# Mutating a minibinder against a DUF1330 protein

A glutamine on one of the target's helices sits at the heart of this site, where the starting binder meets it with both hydrogen bonds and an aromatic ring. The target is a DUF1330 domain-containing protein from Bacteroidota, and the binder is a helical miniprotein of 70 residues. All structures and effects on binding described here come from computation, not experiment.

Target sequence: MAALVLVEVSIHDPELYEEYKKHTLATITKFGGRFVVRGAKTESLEGDWNPERLVILEFPNVQTAKDWWNSPEYSVAKQIRYQAAQSKMLVVESVGL

Starting binder: SIAKFLEKLFNALFRIAKRNGAKKPGGAAEIVLALYRGEEPDYEKYYSEKTVKEFKEAIKEEFEEYKKQQ

The two are predicted to dock like this:
């Protein structure tokens, strides 16, 4: 079953965050993932939920998403993100089509 | 784990880079990834000779610590 990774990001160092972004695509692609949402504008329908930046990734399954998150290459990018931003990140199994 | 080692190595280099400055952004990540891939890093593209010397000392220390934990 496919998996989604949802990330809410609050950026406090935009230049450093741009460096992070340069590394992310290659690591995601290596694990068969793709961007579903990449910082597109959001509109709150209820609950006053207005994230500064929302990212949604899709991976072949939950374990592959976790393997990506723990991969050597992404681990370096992950540290850049920690220096540039605060984020919440989760993985969830999708129903798949 | 190699991933945790790379995290520690990046943070060590990033701290030095923040203190000393850089010619171009993104150097600490590029150096760590080059080392991971077994490639020679292009240190001088990003950093002064002084900073490169500090980097190489930090890299040596982190590699020695990693080897002890294997």
């Amino acid at each position: 079953m496919a998996a989604l990774v949802l990330v809410e990001v609050s950026i406090h160092d935009p230049e450093l965050y741009e460096e992070y972004k340069k590394h992310t695509l290659a690591t995601i692609t290596k694990f068969g993932g793709r961007f579903v949402v990449r910082g597109a504008k959001t509109e709150s329908l209820e609950g006053d939920w207005n994230p500064e930046r929302l990212v949604i990734l899709e991976f072949p399954n939950v374990q592959t998403a976790k393997d990506w998150w723990n991969s050597p290459e992404y681990s370096v990018a992950k540290q850049i993100r920690y220096q540039a931003a605060q984020s919440k990140m989760l993985v969830v199994e999708s129903v798949g089509l | 784990s190699i991933a945790k080692f790379l995290e520690k190595l990046f943070n060590a280099l990033f701290r030095i880079a923040k203190r000393n400055g850089a010619k171009k952004p993104g150097g600490a990540a590029e150096i760590v990834l080059a080392l991971y891939r077994g490639e020679e890093p292009d240190y001088e593209k990003y950093y002064s000779e002084k900073t490169v010397k500090e980097f190489k000392e930090a890299i040596k220390e982190e590699f020695e610590e990693y080897k002890k934990q294997q």

That glutamine is target Q79, engaged by E7, F10 and N11 on the binder's first helix. The binder's second helix reaches target E19, P72, E73 and V76. Every mutation below is in the binder, and each design is built on and compared with the running best.

## F to V at position 14

Changing F to V at position 14 is predicted to be damaging. The phenylalanine, on the first helix, rests against target L16 and Q83, whereas the valine design has no reliably modelled binding arrangement. Valine may be too short to reach those residues. The starting design remains the running best.

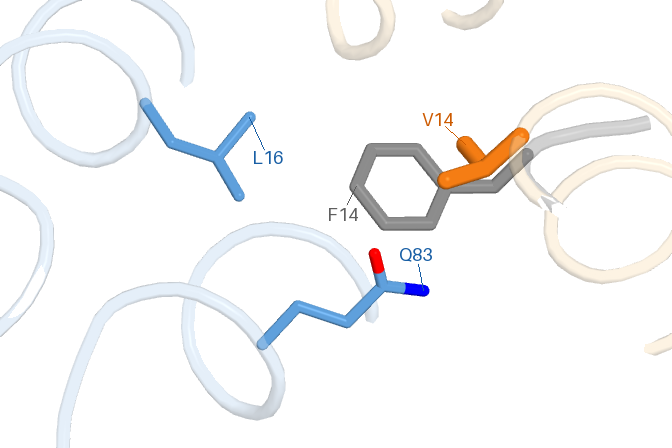
F to V at position 14, with the old side chain in gray, the new one in orange, and target L16 and Q83 in blue. These views use one predicted model apiece and draw its polar contacts as dashes; the text counts only contacts that most of the models share.

## G to A at position 26

G to A at position 26 is predicted to be strongly advantageous. This second-helix glycine only grazes target E19, while alanine settles against target E19 and I80. Binder K24 also gains a salt bridge to target E19, though it comes near the like charge of target K22. The methyl group may fill a small gap or steady the helix in this particular sequence. This design becomes the running best.

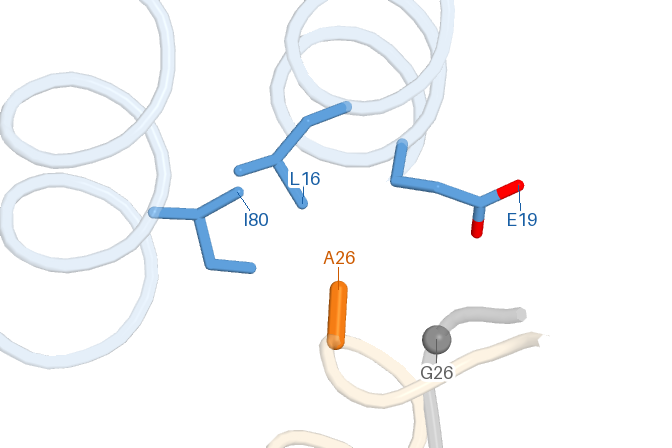
G to A at position 26, with target L16, E19 and I80.

## G to K at position 27

The prediction for G to K at position 27 is advantageous. Glycine has no lasting contact, but lysine lies along target E19 and forms a salt bridge with it, while binder K24 loses its own. The pairing presumably outweighs the like charges now close together: binder K27 near target K22, and binder E30 near target E19. Binder L6 also gains contact with target V76. The running best now carries A26 and K27.

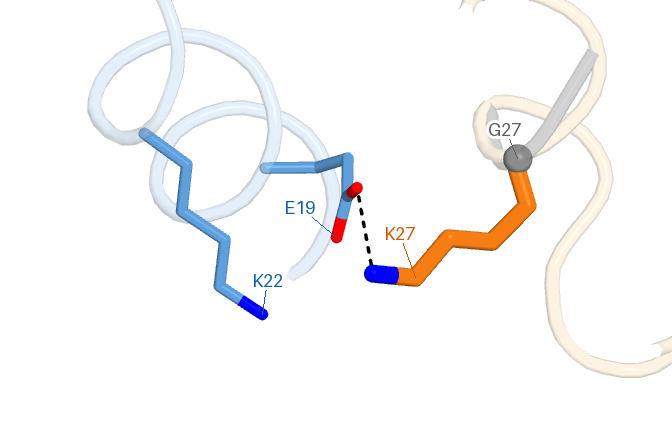
G to K at position 27, with target E19 and K22.

## K to D at position 27

Reversing the charge, K to D at position 27, is predicted to be severely damaging. The salt bridge and packing with target E19 disappear, leaving one carboxylate facing another. Repulsion is a likely cause, and new contacts from binder A29 and E30 to target H23 do not compensate. The lysine stays.

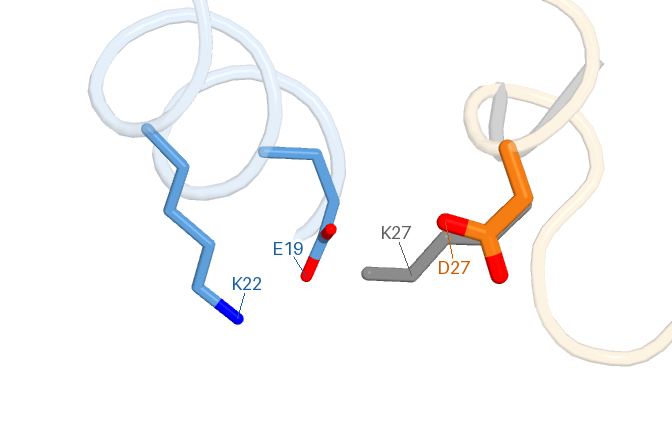
K to D at position 27, beside target E19 and K22.

## L to Q at position 33

L to Q at position 33 is predicted to be highly damaging. This second-helix leucine presses against target E73 and V76, whereas glutamine only brushes target H23. A polar amide is probably a poor cover for the nonpolar valine, and the running best keeps leucine.

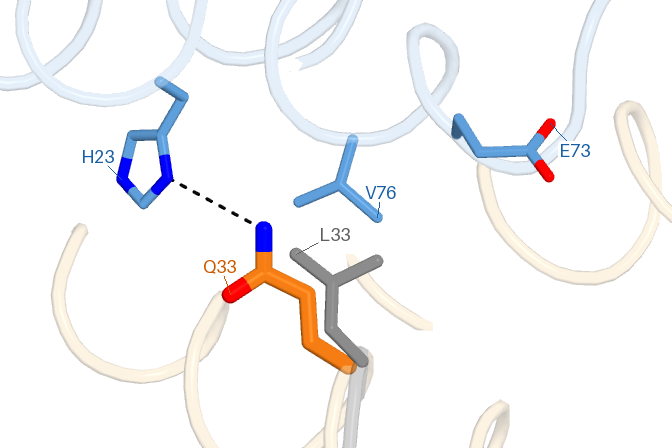
L to Q at position 33, with target H23, E73 and V76.

## L to Y at position 6, F to L at 10, N to R at 11, A to G at 26

Together, these four mutations are predicted to be very damaging. Binder L6 sits against target P72 and V76, but tyrosine hardly reaches the valine. Binder positions 10 and 26 both lose their packing against target I80, while R11 preserves the hydrogen bond to target Q79. Lost nonpolar contact may outweigh gains such as a salt bridge from binder R37 to target E73, but no single mutation can be blamed. None is kept.

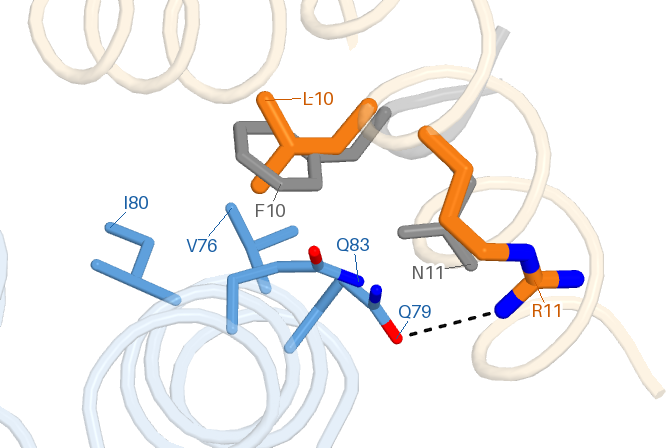
F to L at position 10 and N to R at position 11, with target V76, Q79, I80 and Q83.

## E to K at position 7, N to L at 11, F to W at 14, A to R at 29

This combination is predicted to be severely damaging. In the running best, binder E7 and N11 meet target Q79, F14 meets target L16 and Q83, and A29 lies near target H23, V76 and I80. The mutant cannot be placed on the target with confidence. Lost hydrogen bonding or crowding by larger side chains could contribute, but both are guesses. The design is set aside.

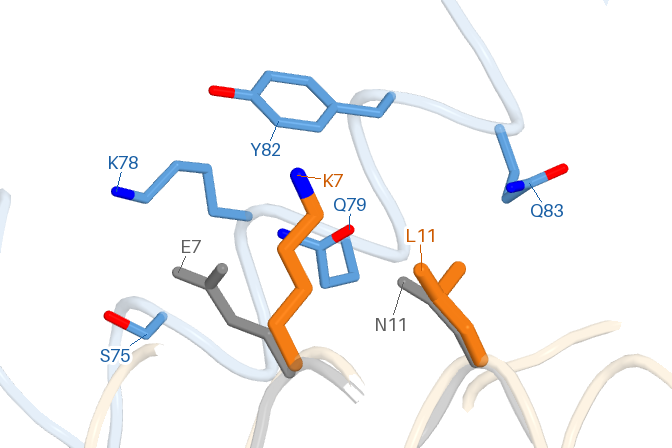
E to K at position 7 and N to L at position 11, overlaid on the earlier design's pose, with target S75, K78, Q79, Y82 and Q83.

## S to D at position 48

S to D at position 48 is predicted to be tolerated, with essentially no change. Neither residue in this binder loop holds a target contact. Binder Y36 loses touch with target E73 at no evident cost, and the running best stands.

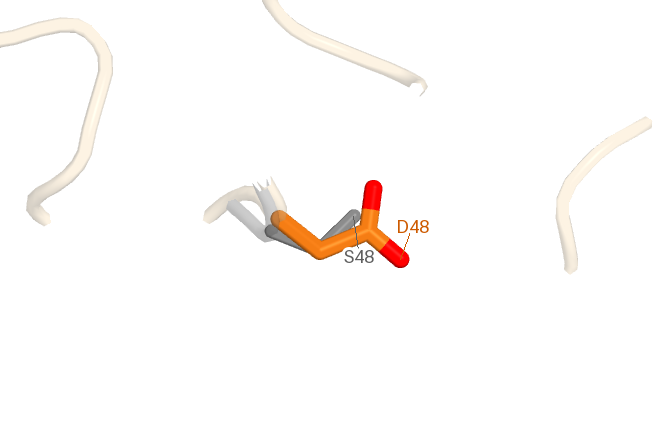
S to D at position 48, with no target residue near enough to draw.

## F to Y at position 14

Adding a hydroxyl, F to Y at position 14, is predicted to be damaging. Tyrosine keeps the contact with target Q83 but loses target L16, and binder A26 no longer rests on target E19. The polar tip may fit poorly beside the leucine. Phenylalanine is retained.

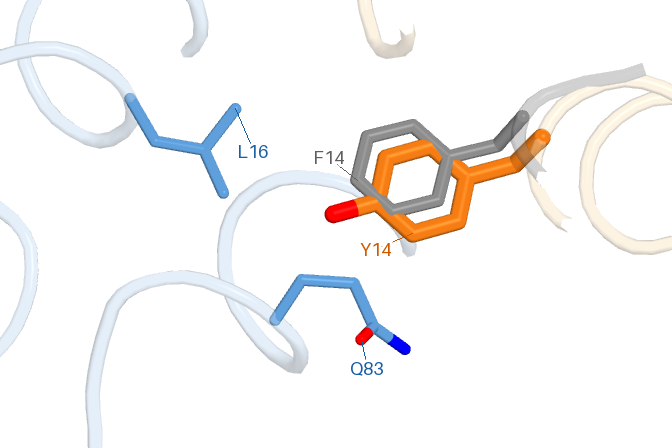
F to Y at position 14, with target L16 and Q83.

## E to N at position 44

The mutation E to N at position 44 is predicted to be neutral. This loop position has no persistent target contact with or without its charge, and the mutation is not carried forward.

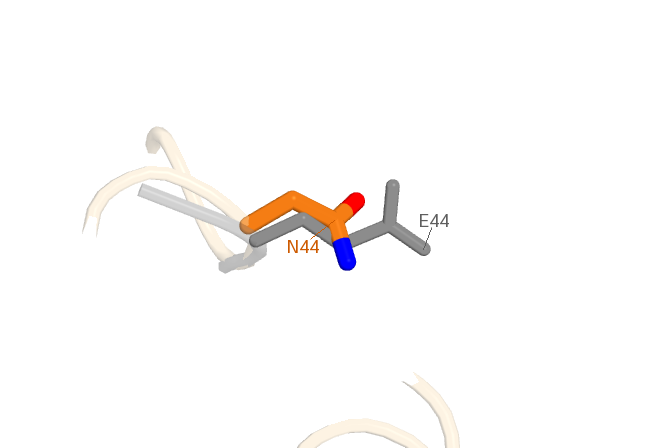
E to N at position 44, with no target residue close enough to show.

## E to M at position 7, N to Q at 11, K to R at 27, Y to R at 36

These mutations are jointly predicted to be highly damaging. All replace interface residues: binder E7 and N11 at target Q79, binder K27 at target E19, and binder Y36 at target P72 and E73. No dependable model of the new complex emerges, so the cause cannot be traced. The running best is unchanged.

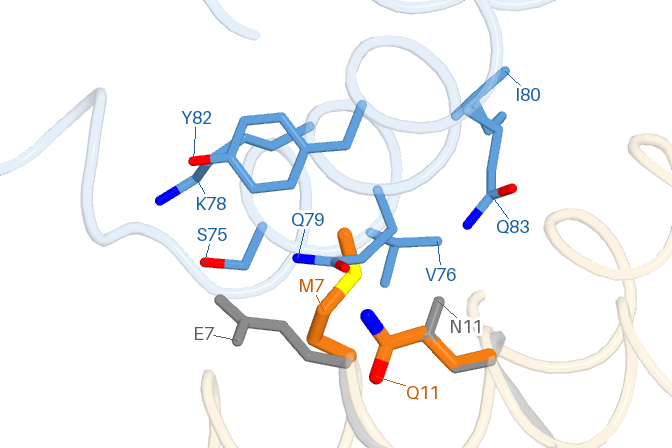
E to M at position 7 and N to Q at position 11, overlaid on the earlier design's pose, with target residues including S75, Q79 and I80.

## A to S at position 22

A to S at position 22 is predicted to be tolerated, neither helping nor hurting. This binder loop residue makes no sustained target contact in either form, and alanine stays.

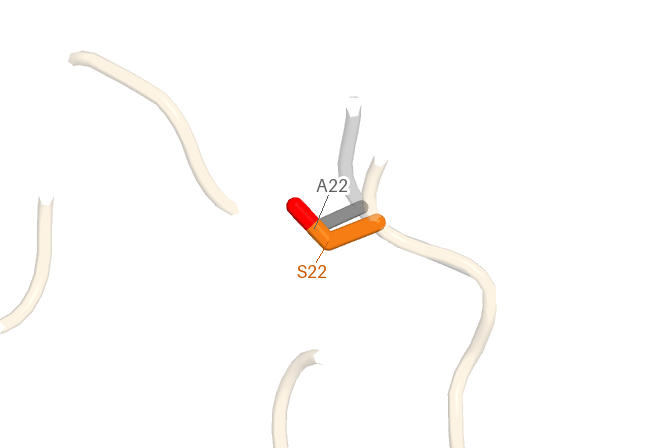
A to S at position 22, with no target residue within drawing range.

## A to G at position 26, E to K at 57, E to Q at 62, F to M at 63

As a group, these mutations are predicted to be advantageous. Glycine gives up alanine's packing against target E19 and I80 and only skims that surface, while binder A29 gains contact with target I80. The other positions, on the third helix, have no stable target contact before or after.

The contacts do not clearly explain the gain, especially given alanine's earlier benefit. Binder A29 may compensate, or the third helix may act through overall charge or internal packing. All four mutations enter the running best.

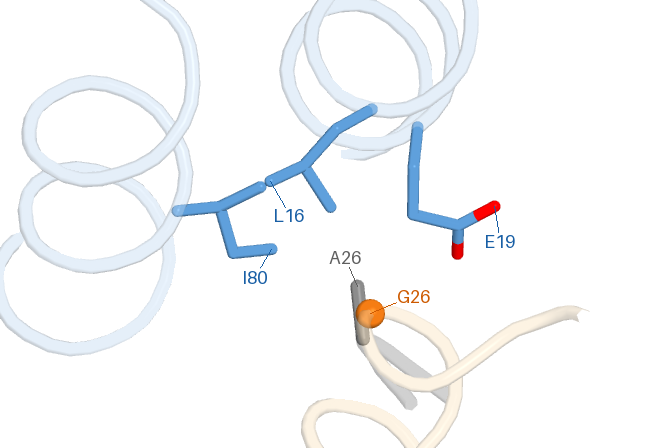
A to G at position 26, with target L16, E19 and I80.

## A to Y at position 3

A to Y at position 3 is predicted to be strongly damaging. Both residues, near the start of the first helix, make only glancing contact with target N70, S71, P72 and S75. Binder Y36 loses target E73, but that also happens without penalty in the position 48 design. The contacts leave this large effect unexplained, and alanine is kept.

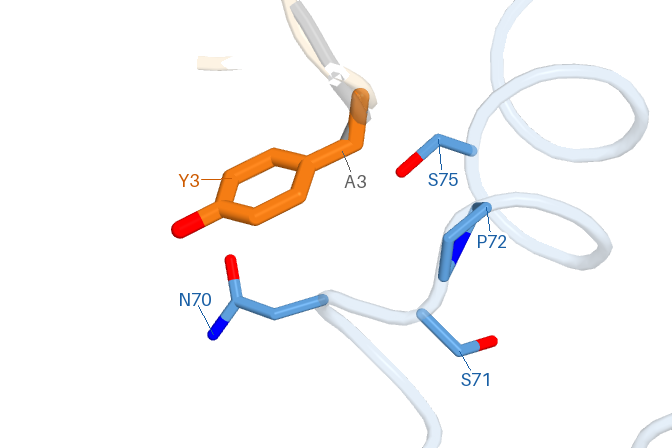
A to Y at position 3, with target N70, S71, P72 and S75.

## K to H at position 24, G to A at 26, E to H at 44, E to A at 64

The predicted effect of this set is damaging. Binder A26 again fits against target E19 and I80, but binder A29 loses that isoleucine, suggesting that the two positions trade off. Position 24 loses its faint contact with target E15, and positions 44 and 64 remain off the interface. Alanine's own share is not isolated, and the running best keeps glycine.

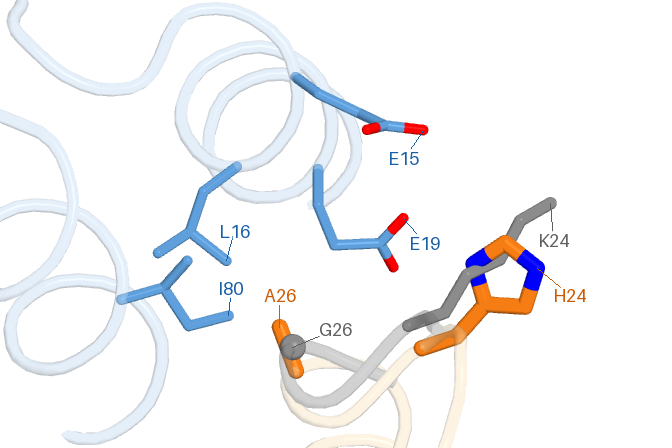
G to A at position 26 and K to H at position 24, with target E15, L16, E19 and I80.

## Y to K at position 36

Y to K at position 36 is predicted to be damaging. The second-helix tyrosine covers target P72 and E73. Lysine keeps only the proline and forms no salt bridge with the glutamate. Binder I2 and A3 gain contact with target P72, while binder L6, E7 and L33 lose interactions. The broad ring may help seat both helices, and it stays.

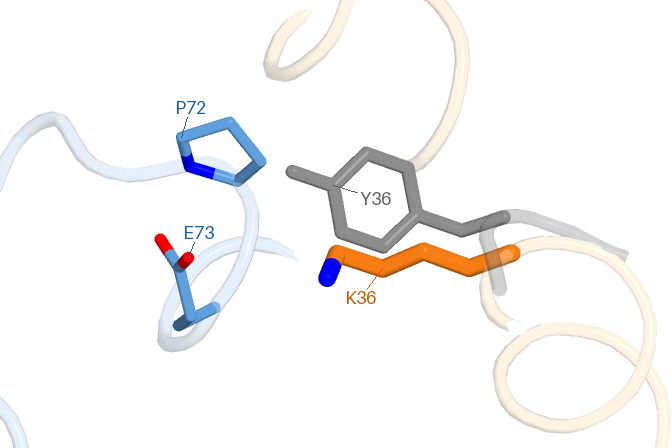
Y to K at position 36, with target P72 and E73.

## F to L at position 14

Changing F to L at position 14 is predicted to be severely damaging. Leucine retains target Q83 but not target L16, and binder L33 loses target E73. Taken with valine and tyrosine, this suggests that the position needs both the reach and the nonpolar tip of phenylalanine, which is retained.

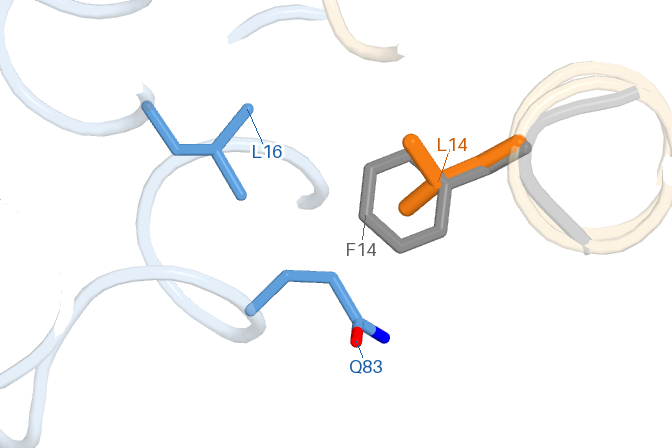
F to L at position 14, with target L16 and Q83.

## V to I at position 32

V to I at position 32 is predicted to be tolerated, with no clear change. Both branched side chains lean on target V76 from the second helix, so the extra carbon apparently adds little. Valine stays.

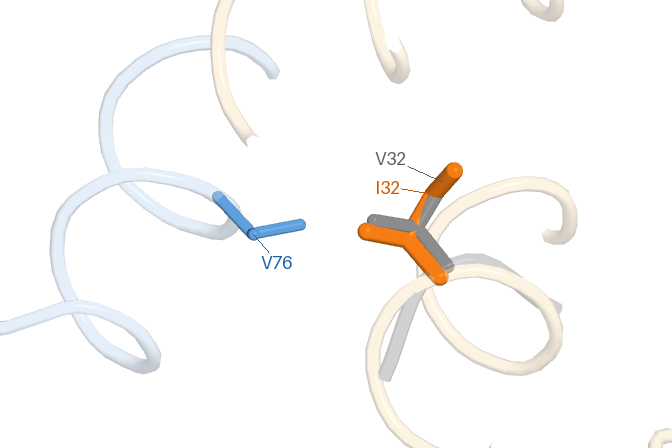
V to I at position 32, with target V76.

## The best design and what the target wants

The overall best carries G to K at position 27, E to K at 57, E to Q at 62 and F to M at 63. Together these are predicted to be strongly advantageous over the start, with a confidently modelled interface.

Final binder: SIAKFLEKLFNALFRIAKRNGAKKPGKAAEIVLALYRGEEPDYEKYYSEKTVKEFKKAIKEQMEEYKKQQ

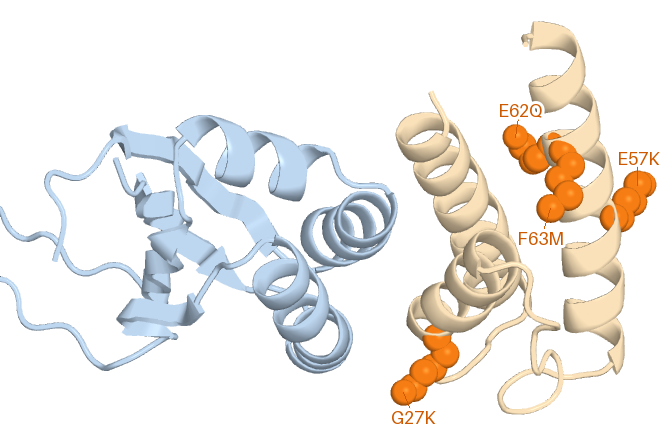
The final complex, with the target in pale blue, the binder in pale orange, and side chains that differ from the start as orange spheres.

The predictions favor a binder that covers target P72, V76 and I80 with largely nonpolar side chains: L6 and F10 on the first helix, and A29, V32, L33 and Y36 on the second. Binder E7 and N11 supply hydrogen bonds to target S75 and Q79 respectively, though neither is mutated alone. Position 14 favors phenylalanine against target L16 and Q83, and position 27 favors lysine opposite target E19. At position 26, the choice between glycine and alanine appears to depend on the rest of the sequence.

The predictions disfavor a negative charge at binder position 27, a polar amide at 33, lysine at 36, a bulky ring at 3, and smaller or more polar replacements at 14. Isoleucine at 32 and the single loop mutations at 22, 44 and 48 make little predicted difference.